A tryptophan sits in a loop beside a β-sheet on the target, a histidine kinase/HSP90-like ATPase domain-containing protein from Sphaerisporangium rufum. A nanobody aimed at this patch was edited step by step, and each mutant was compared with the baseline, the best design so far. All structures and binding outcomes here were computed, and none was measured.

Target sequence: MTETAGTIGTVETMETAETGAVGRMPGIGRLAPAAVTDRTRSLYDLLAEWSRRTRVNVEVWAMPALPVADAVADAVYDVVAEVLRLVETHTAPRTLSFALTTGRGGLRLTICDDGRGAGPAGTARSAEIMKRCFRQVGGTLTVRAVAGEGLTVHGRIRP

Starting nanobody, numbered sequentially rather than by an antibody scheme: QVQLQESGGGLVQPGGSLRLSCAASGFTFGESLLRWYRQAPGEEREFVAFIDPDEDQANYADSVKGRFTISRDNGKNTLYLQMNSLKPEDTAVYFCVAFTEDFAISWGQGTQVTVSS

Predicted structure:
């Protein structure tokens, strides 16, 4: 089932219910001042503005508590922007699920939507762009695009 | 094949405790982001708790903070929810949910928790 967990309990969206947890967008914007950078703020603003404009719910599972290197943050931003552009072309997306974690296991970026996309051929150029963004910062990224299903993107930078 | 199976639900009196388990297989459990959700009859599903792969971060819905504890055992591929000081409003079907690089999102079948006399 590709329906996201985030649509559950999202009458106010998971992020706005304040029942509230990692998925609360305010928590990201309210990280300790020393832990928030312009790049991290830019990512939060990108997701929030996109969600308001498209009416697609953005369910944030995790955002980093500590700053990431500028080059890494730029690569993440560029990948996220490309995913958002692709999801706008999907049929009936209701939720985009987003997770960005850092810790002892390195950095993990995971994004998926519950719409219906174009599949591998229609996604191939975007997939190559996103993979290159992560390669340039020492990471790897995979893209799963199946016609009629949502897009799934996983990026990883090992410690 | 991805599998998530909840267990440990049941009937309990107000003030009681239950421990839910979610046994997982068919994916890289140690790399997954894990959540508990719940759904009461006639209501939408509600976020309960989250834990990251490295156990560096755990977060809770305000309605359960201080009463519920999420944990994971990556060696046993199992997610847990310890529920203390249970209230009638905690009555719901509880679902474990995984978000991982192997697939988008996967849901368990749910386990019923009923807090009532």
């Amino acid at each position: 089932m590709t329906e996201t967990a985030g649509t559950i309990g999202t009458v106010e969206t998971m992020e706005t219910a304040e029942t509230g947890a990692v998925g609360r967008m305010p928590g990201i914007g309210r990280l300790a001042p020393a832990a928030v950078t312009d790049r991290t703020r830019s990512l939060y603003d990108l997701l929030a503005e996109w969600s308001r404009r498209t009416r697609v719910n953005v369910e944030v599972w995790a955002m980093p508590a500590l700053p990431v290197a500028d080059a890494v943050a730029d690569a993440v931003y560029d990948v996220v922007a490309e995913v958002l552009r692709l999801v706008e072309t999907h049929t009936a997306p209701r939720t985009l699920s987003f997770a960005l974690t850092t810790g002892r296991g390195g950095l993990r970026l995971t994004i998926c939507d519950d719409g219906r996309g174009a599949g591998p051929a229609g996604t191939a150029r975007s997939a190559e762009i996103m993979k290159r963004c992560f390669r340039q910062v020492g990471g790897t990224l995979t893209v799963r695009a199946v016609a009629g299903e949502g897009l799934t993107v996983h990026g990883r930078i090992r410690p | 094949q991805v599998q998530l199976q909840e267990s440990g639900g049941g009937l309990v009196q107000p003030g009681g405790s239950l421990r839910l388990s979610c046994a997982a297989s068919g994916f890289t459990f140690g790399e997954s982001l894990l959540r508990w959700y719940r759904q009461a009859p006639g209501e939408e599903r509600e976020f309960v708790a989250f834990i990251d792969p490295d156990e560096d971060q755990a977060n809770y819905a305000d309605s359960v903070k201080g009463r519920f504890t999420i944990s994971r055992d990556n060696g046993k591929n199992t997610l847990y929810l310890q529920m203390n000081s249970l209230k009638p409003e905690d009555t719901a079907v509880y679902f474990c949910v995984a978000f991982t690089e192997d697939f988008a999102i996967s849901w368990g079948q749910g386990t019923q928790v009923t807090v009532s006399s």

## P53D

The binder's P53, in CDR2, lay against target R108. With aspartate there, predicted affinity fell steeply, and the model could not place the nanobody reliably. An acid beside an arginine looks attractive, but proline's rigidity may have been needed to shape the loop.

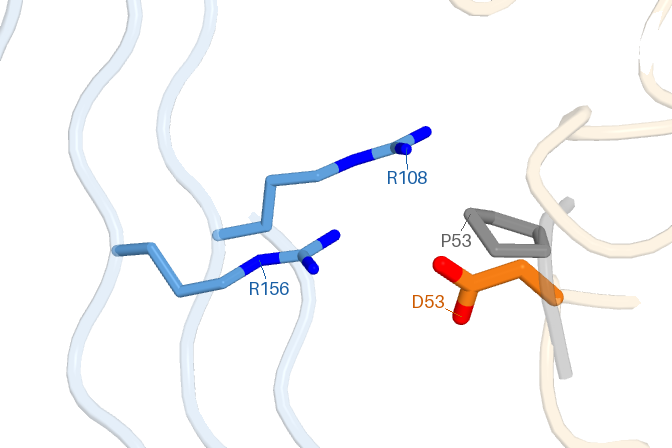
P53D near target R108 and R156, with the old side chain gray, the new one orange and target residues blue. Here and below, any dashes link polar atoms that lie close in one sampled model; the text counts only contacts that most of the models share.

## D56R

Further along CDR2, D56 formed a salt bridge with target R104. The arginine mutant was far less likely to bind, by the model, and had no dependable pose. Reversing the charge probably turned attraction into repulsion.

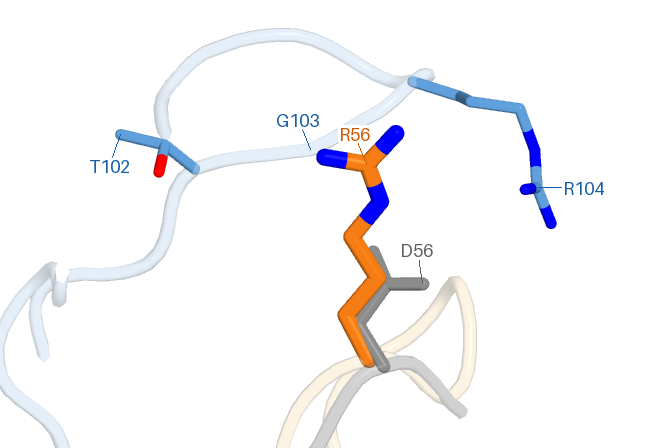
D56R beside target T102, G103 and R104.

## L33P + D54E + F99Y

In CDR1, L33 grazed the target's tryptophan, W61. Binder D54 held target R104, G105 and R108, while F99 in CDR3 covered W61 and the neighboring sheet. The combination was computed to be highly unfavorable. With no trustworthy pose, the contacts could not show which edit was responsible.

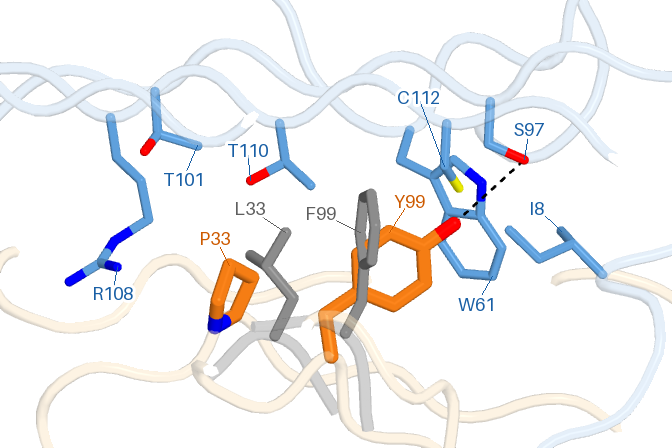
F99Y and L33P with target W61, S97, T101, R108, T110 and C112.

## E31Y + I105Y

E31, in CDR1, made salt bridges to target R108 and R156, and I105, in CDR3, touched target T4 and C112. Predicted affinity decreased sharply, and the placement became uncertain. Lost charge pairing or tyrosine's bulk could each have contributed.

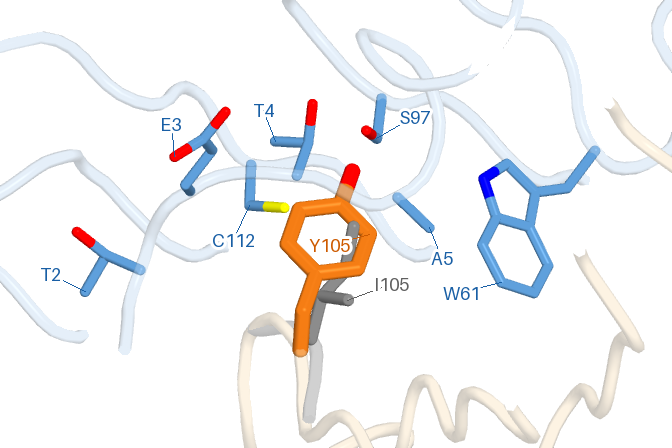
I105Y laid onto the earlier pose, near target T4, W61, S97 and C112.

## G30S + L33F + F99M

Binder G30 had no lasting contact, L33 only brushed target W61, A99 and T101, and F99 rested on target W61, S97, A99, T110 and C112. This mutant was expected to be a much stronger binder and became the baseline.

In a shifted pose, F33 spread across target W61, A99, T101, R108 and T110. M99 kept the old phenylalanine's partners, and S30 just reached target R108. The new ring plausibly filled space that leucine had left open, though the edits came together.

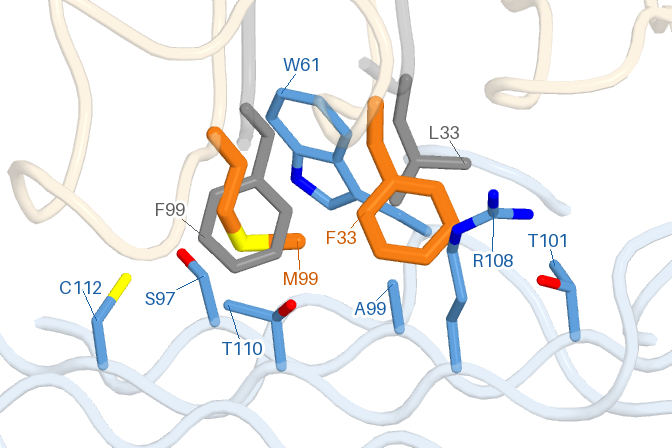
F99M and L33F against target W61, S97, A99, T101, R108, T110 and C112.

## F33L

This edit restored leucine where F33 spanned W61 and the target's sheet. Predicted affinity dropped a long way. L33 retained only W61, the pose moved, and binder M99 lost target C112. This isolated the ring's value in that baseline, probably as a broad surface that leucine could not match.

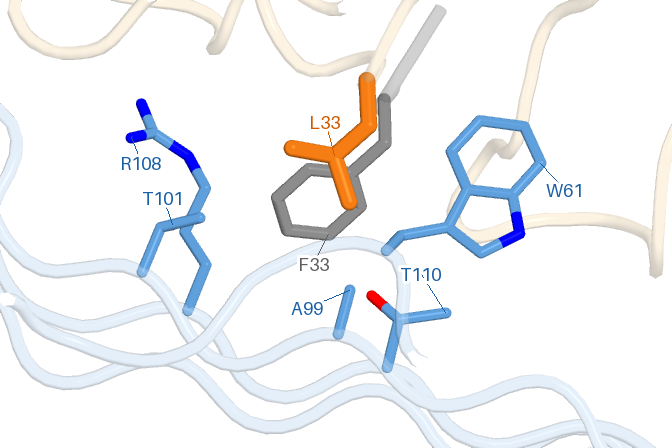
F33L with target W61, A99, T101, R108 and T110.

## E31Q + F103S + I105F

Binder E31 paired with target R108 and R156. In CDR3, F103 skimmed target R144 and T152, and I105 now touched W61 and C112. By the model, the mutant was much less likely to bind.

The pose shifted, Q31 only grazed the arginines, S103 found no stable partner, and F105 lost W61. As with E31Y + I105Y, removing the acid and adding a ring were confounded.

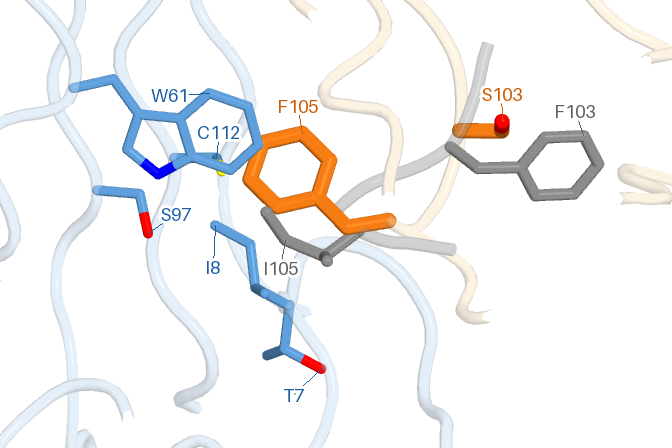
I105F and F103S, with the old binder laid onto the new pose, near target I8, W61, S97 and C112.

## E55G + A58I

In CDR2, E55 made glancing contact with target R104, and A58 had no consistent partner. Predicted affinity rose, and both edits were carried forward.

Neither new residue held the target, but the pose adjusted: binder D52 met target T101, and binder Q57 hydrogen-bonded to the backbone of target M63. The benefit may have come indirectly, through loop shape.

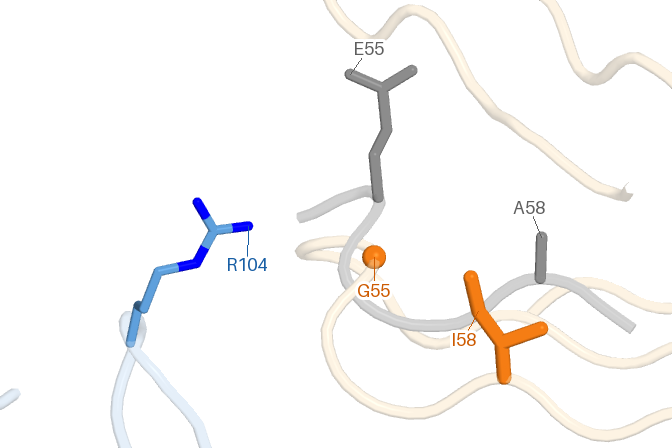
E55G and A58I, shown with target R104.

## A104G

The binder's A104, in CDR3, sat against target C112. Removing its methyl group was computed to be strongly favorable, giving a new baseline.

G104 made a backbone hydrogen bond to target T152. Binder E31, M99 and F103 gained contacts with target H154, F98 and R144 respectively, while binder D102 lost its backbone bond to R144. Glycine probably let the loop settle closer to the sheet.

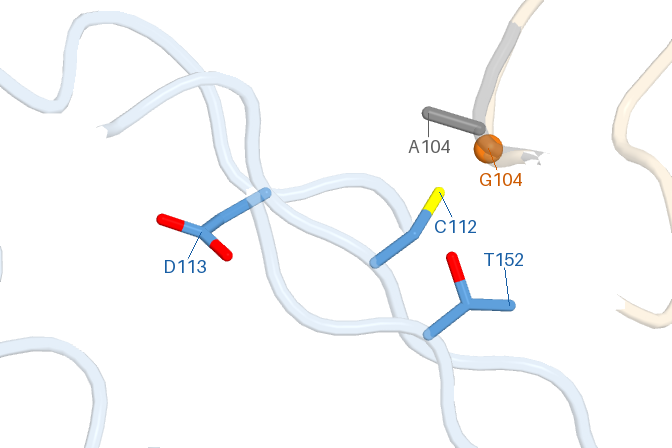
A104G near target C112, D113 and T152.

## M99Q

Binder M99 lay across target W61, S97, F98, A99 and T110. With glutamine, the design was expected to be a far weaker binder.

Q99 hydrogen-bonded to T110 and touched W61 and C112, but gave up S97, F98 and A99 as the pose moved. Binder V97 also lost W61. New polar bonds apparently could not repay burying an amide in place of methionine.

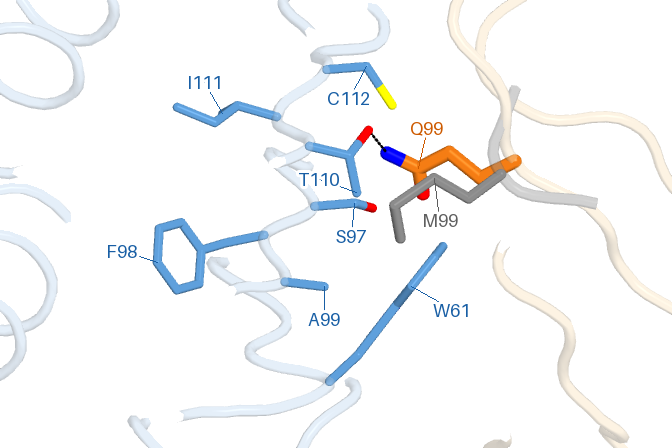
M99Q among target W61, S97, F98, A99, T110 and C112.

## L34Y + D54Q + F103M

L34, in CDR1, was at the edge of target W61. Binder D54 made a salt bridge to target R108 and hydrogen bonds to R104 and G105, and binder F103 leaned on target R144. Predicted affinity decreased.

Y34 and M103 kept similar contacts, whereas Q54 lost the bridge and the hydrogen bonds. That made D54Q the likeliest cause, although it was not tested alone.

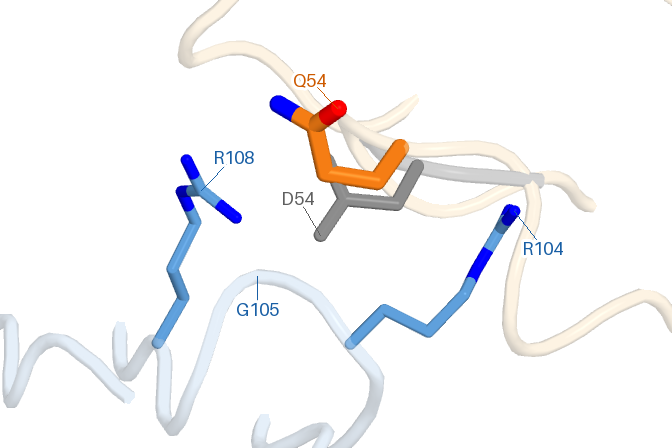
D54Q beside target R104, G105 and R108.

## F50Y + M99K

F50, in CDR2, rested on target W61 and A62, and binder M99 covered W61 and the sheet. The model rated this pair as very unfavorable.

K99 kept methionine's partners and added hydrogen bonds to target S97. However, the pose changed, Y50 lost A62, and binder F33 lost target T110. Burying a charge was probably costly, echoing the glutamine result.

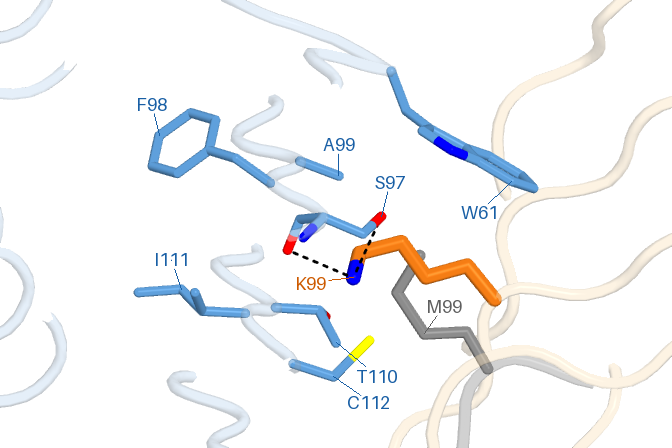
M99K among target W61, S97, F98, A99, T110 and C112.

## R35G + D56K + A98T

Binder R35 (CDR1) pressed against target W61, and binder A98 (CDR3) grazed it. D56 held target R104 through a salt bridge and a backbone hydrogen bond. Predicted affinity fell heavily.

In the altered pose, G35 scarcely reached W61, and K56 and T98 had no lasting contacts. Charge reversal at 56 was a plausible culprit, given D56R, but the other edits may have added to the loss.

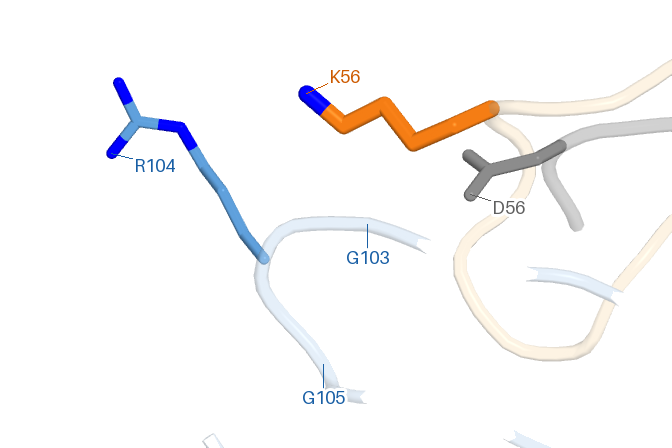
D56K near target G103, R104 and G105.

## F33L + F50L + I105L

The binder's F33, F50 and I105 all touched target W61, with F33 extending over the sheet and F50 onto A62. The leucine mutant was expected to be a weaker binder.

L105 kept its partners, but L33 and L50 held only W61 in a shifted pose. Reduced coverage fitted the earlier F33L result, though the contacts did not explain why this loss was smaller.

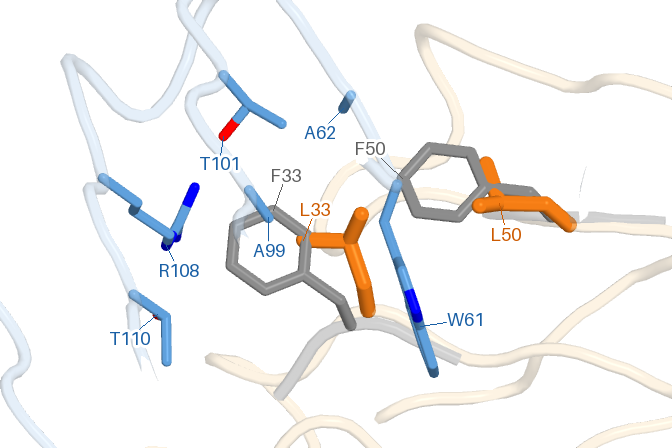
F33L and F50L with target W61, A62, A99, T101, R108 and T110.

## F50Y + D102L

Binder F50 contacted target W61 and A62, while D102, in CDR3, lightly touched target T142, R144 and T152. Predicted affinity was essentially unchanged, so the baseline stayed.

Y50 kept both partners and L102 settled against R144, but binder D52 and Q57 lost target T101 and M63 respectively. Tyrosine seemed tolerable here, pointing to lysine as the larger problem in F50Y + M99K.

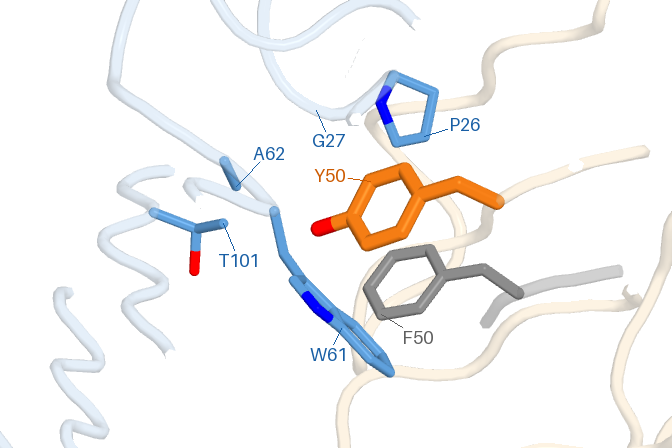
F50Y near target W61, A62 and T101.

## The design and the site

The best design carried G30S + L33F + E55G + A58I + F99M + A104G. It had a confidently modelled interface and was expected to be a much stronger binder than the start.

Final sequence: QVQLQESGGGLVQPGGSLRLSCAASGFTFSESFLRWYRQAPGEEREFVAFIDPDGDQINYADSVKGRFTISRDNGKNTLYLQMNSLKPEDTAVYFCVAMTEDFGISWGQGTQVTVSS

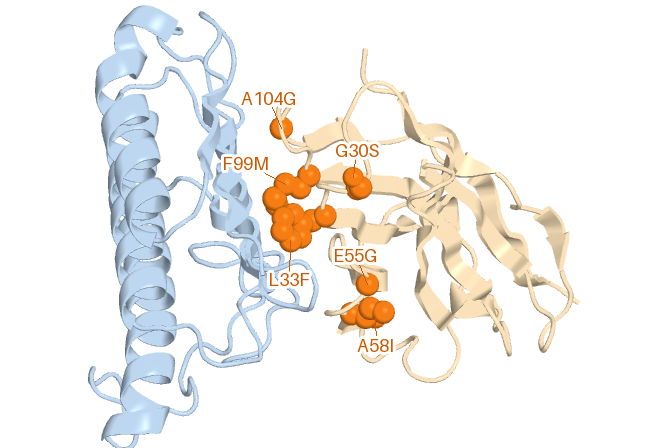
The final complex, with the target pale blue, the binder pale orange and side chains that differ from the start as orange spheres.

The predictions favor a largely hydrophobic cover over target W61 and the adjoining sheet. On the binder, that means phenylalanine at 33, methionine at 99, an aromatic ring at 50 and an aliphatic side chain at 105, with glycine at 104 allowing a backbone bond to target T152.

Around that core, they favor acids at binder positions 31, 54 and 56, facing target R108, R156 and R104, and keeping proline at 53. The evidence for 31, 50, 54 and 105 is less direct, since those positions changed only in combinations. The model argues against shrinking the ring at 33, putting a positive charge at 56, or burying an amide or a charge at 99, even when it adds hydrogen bonds.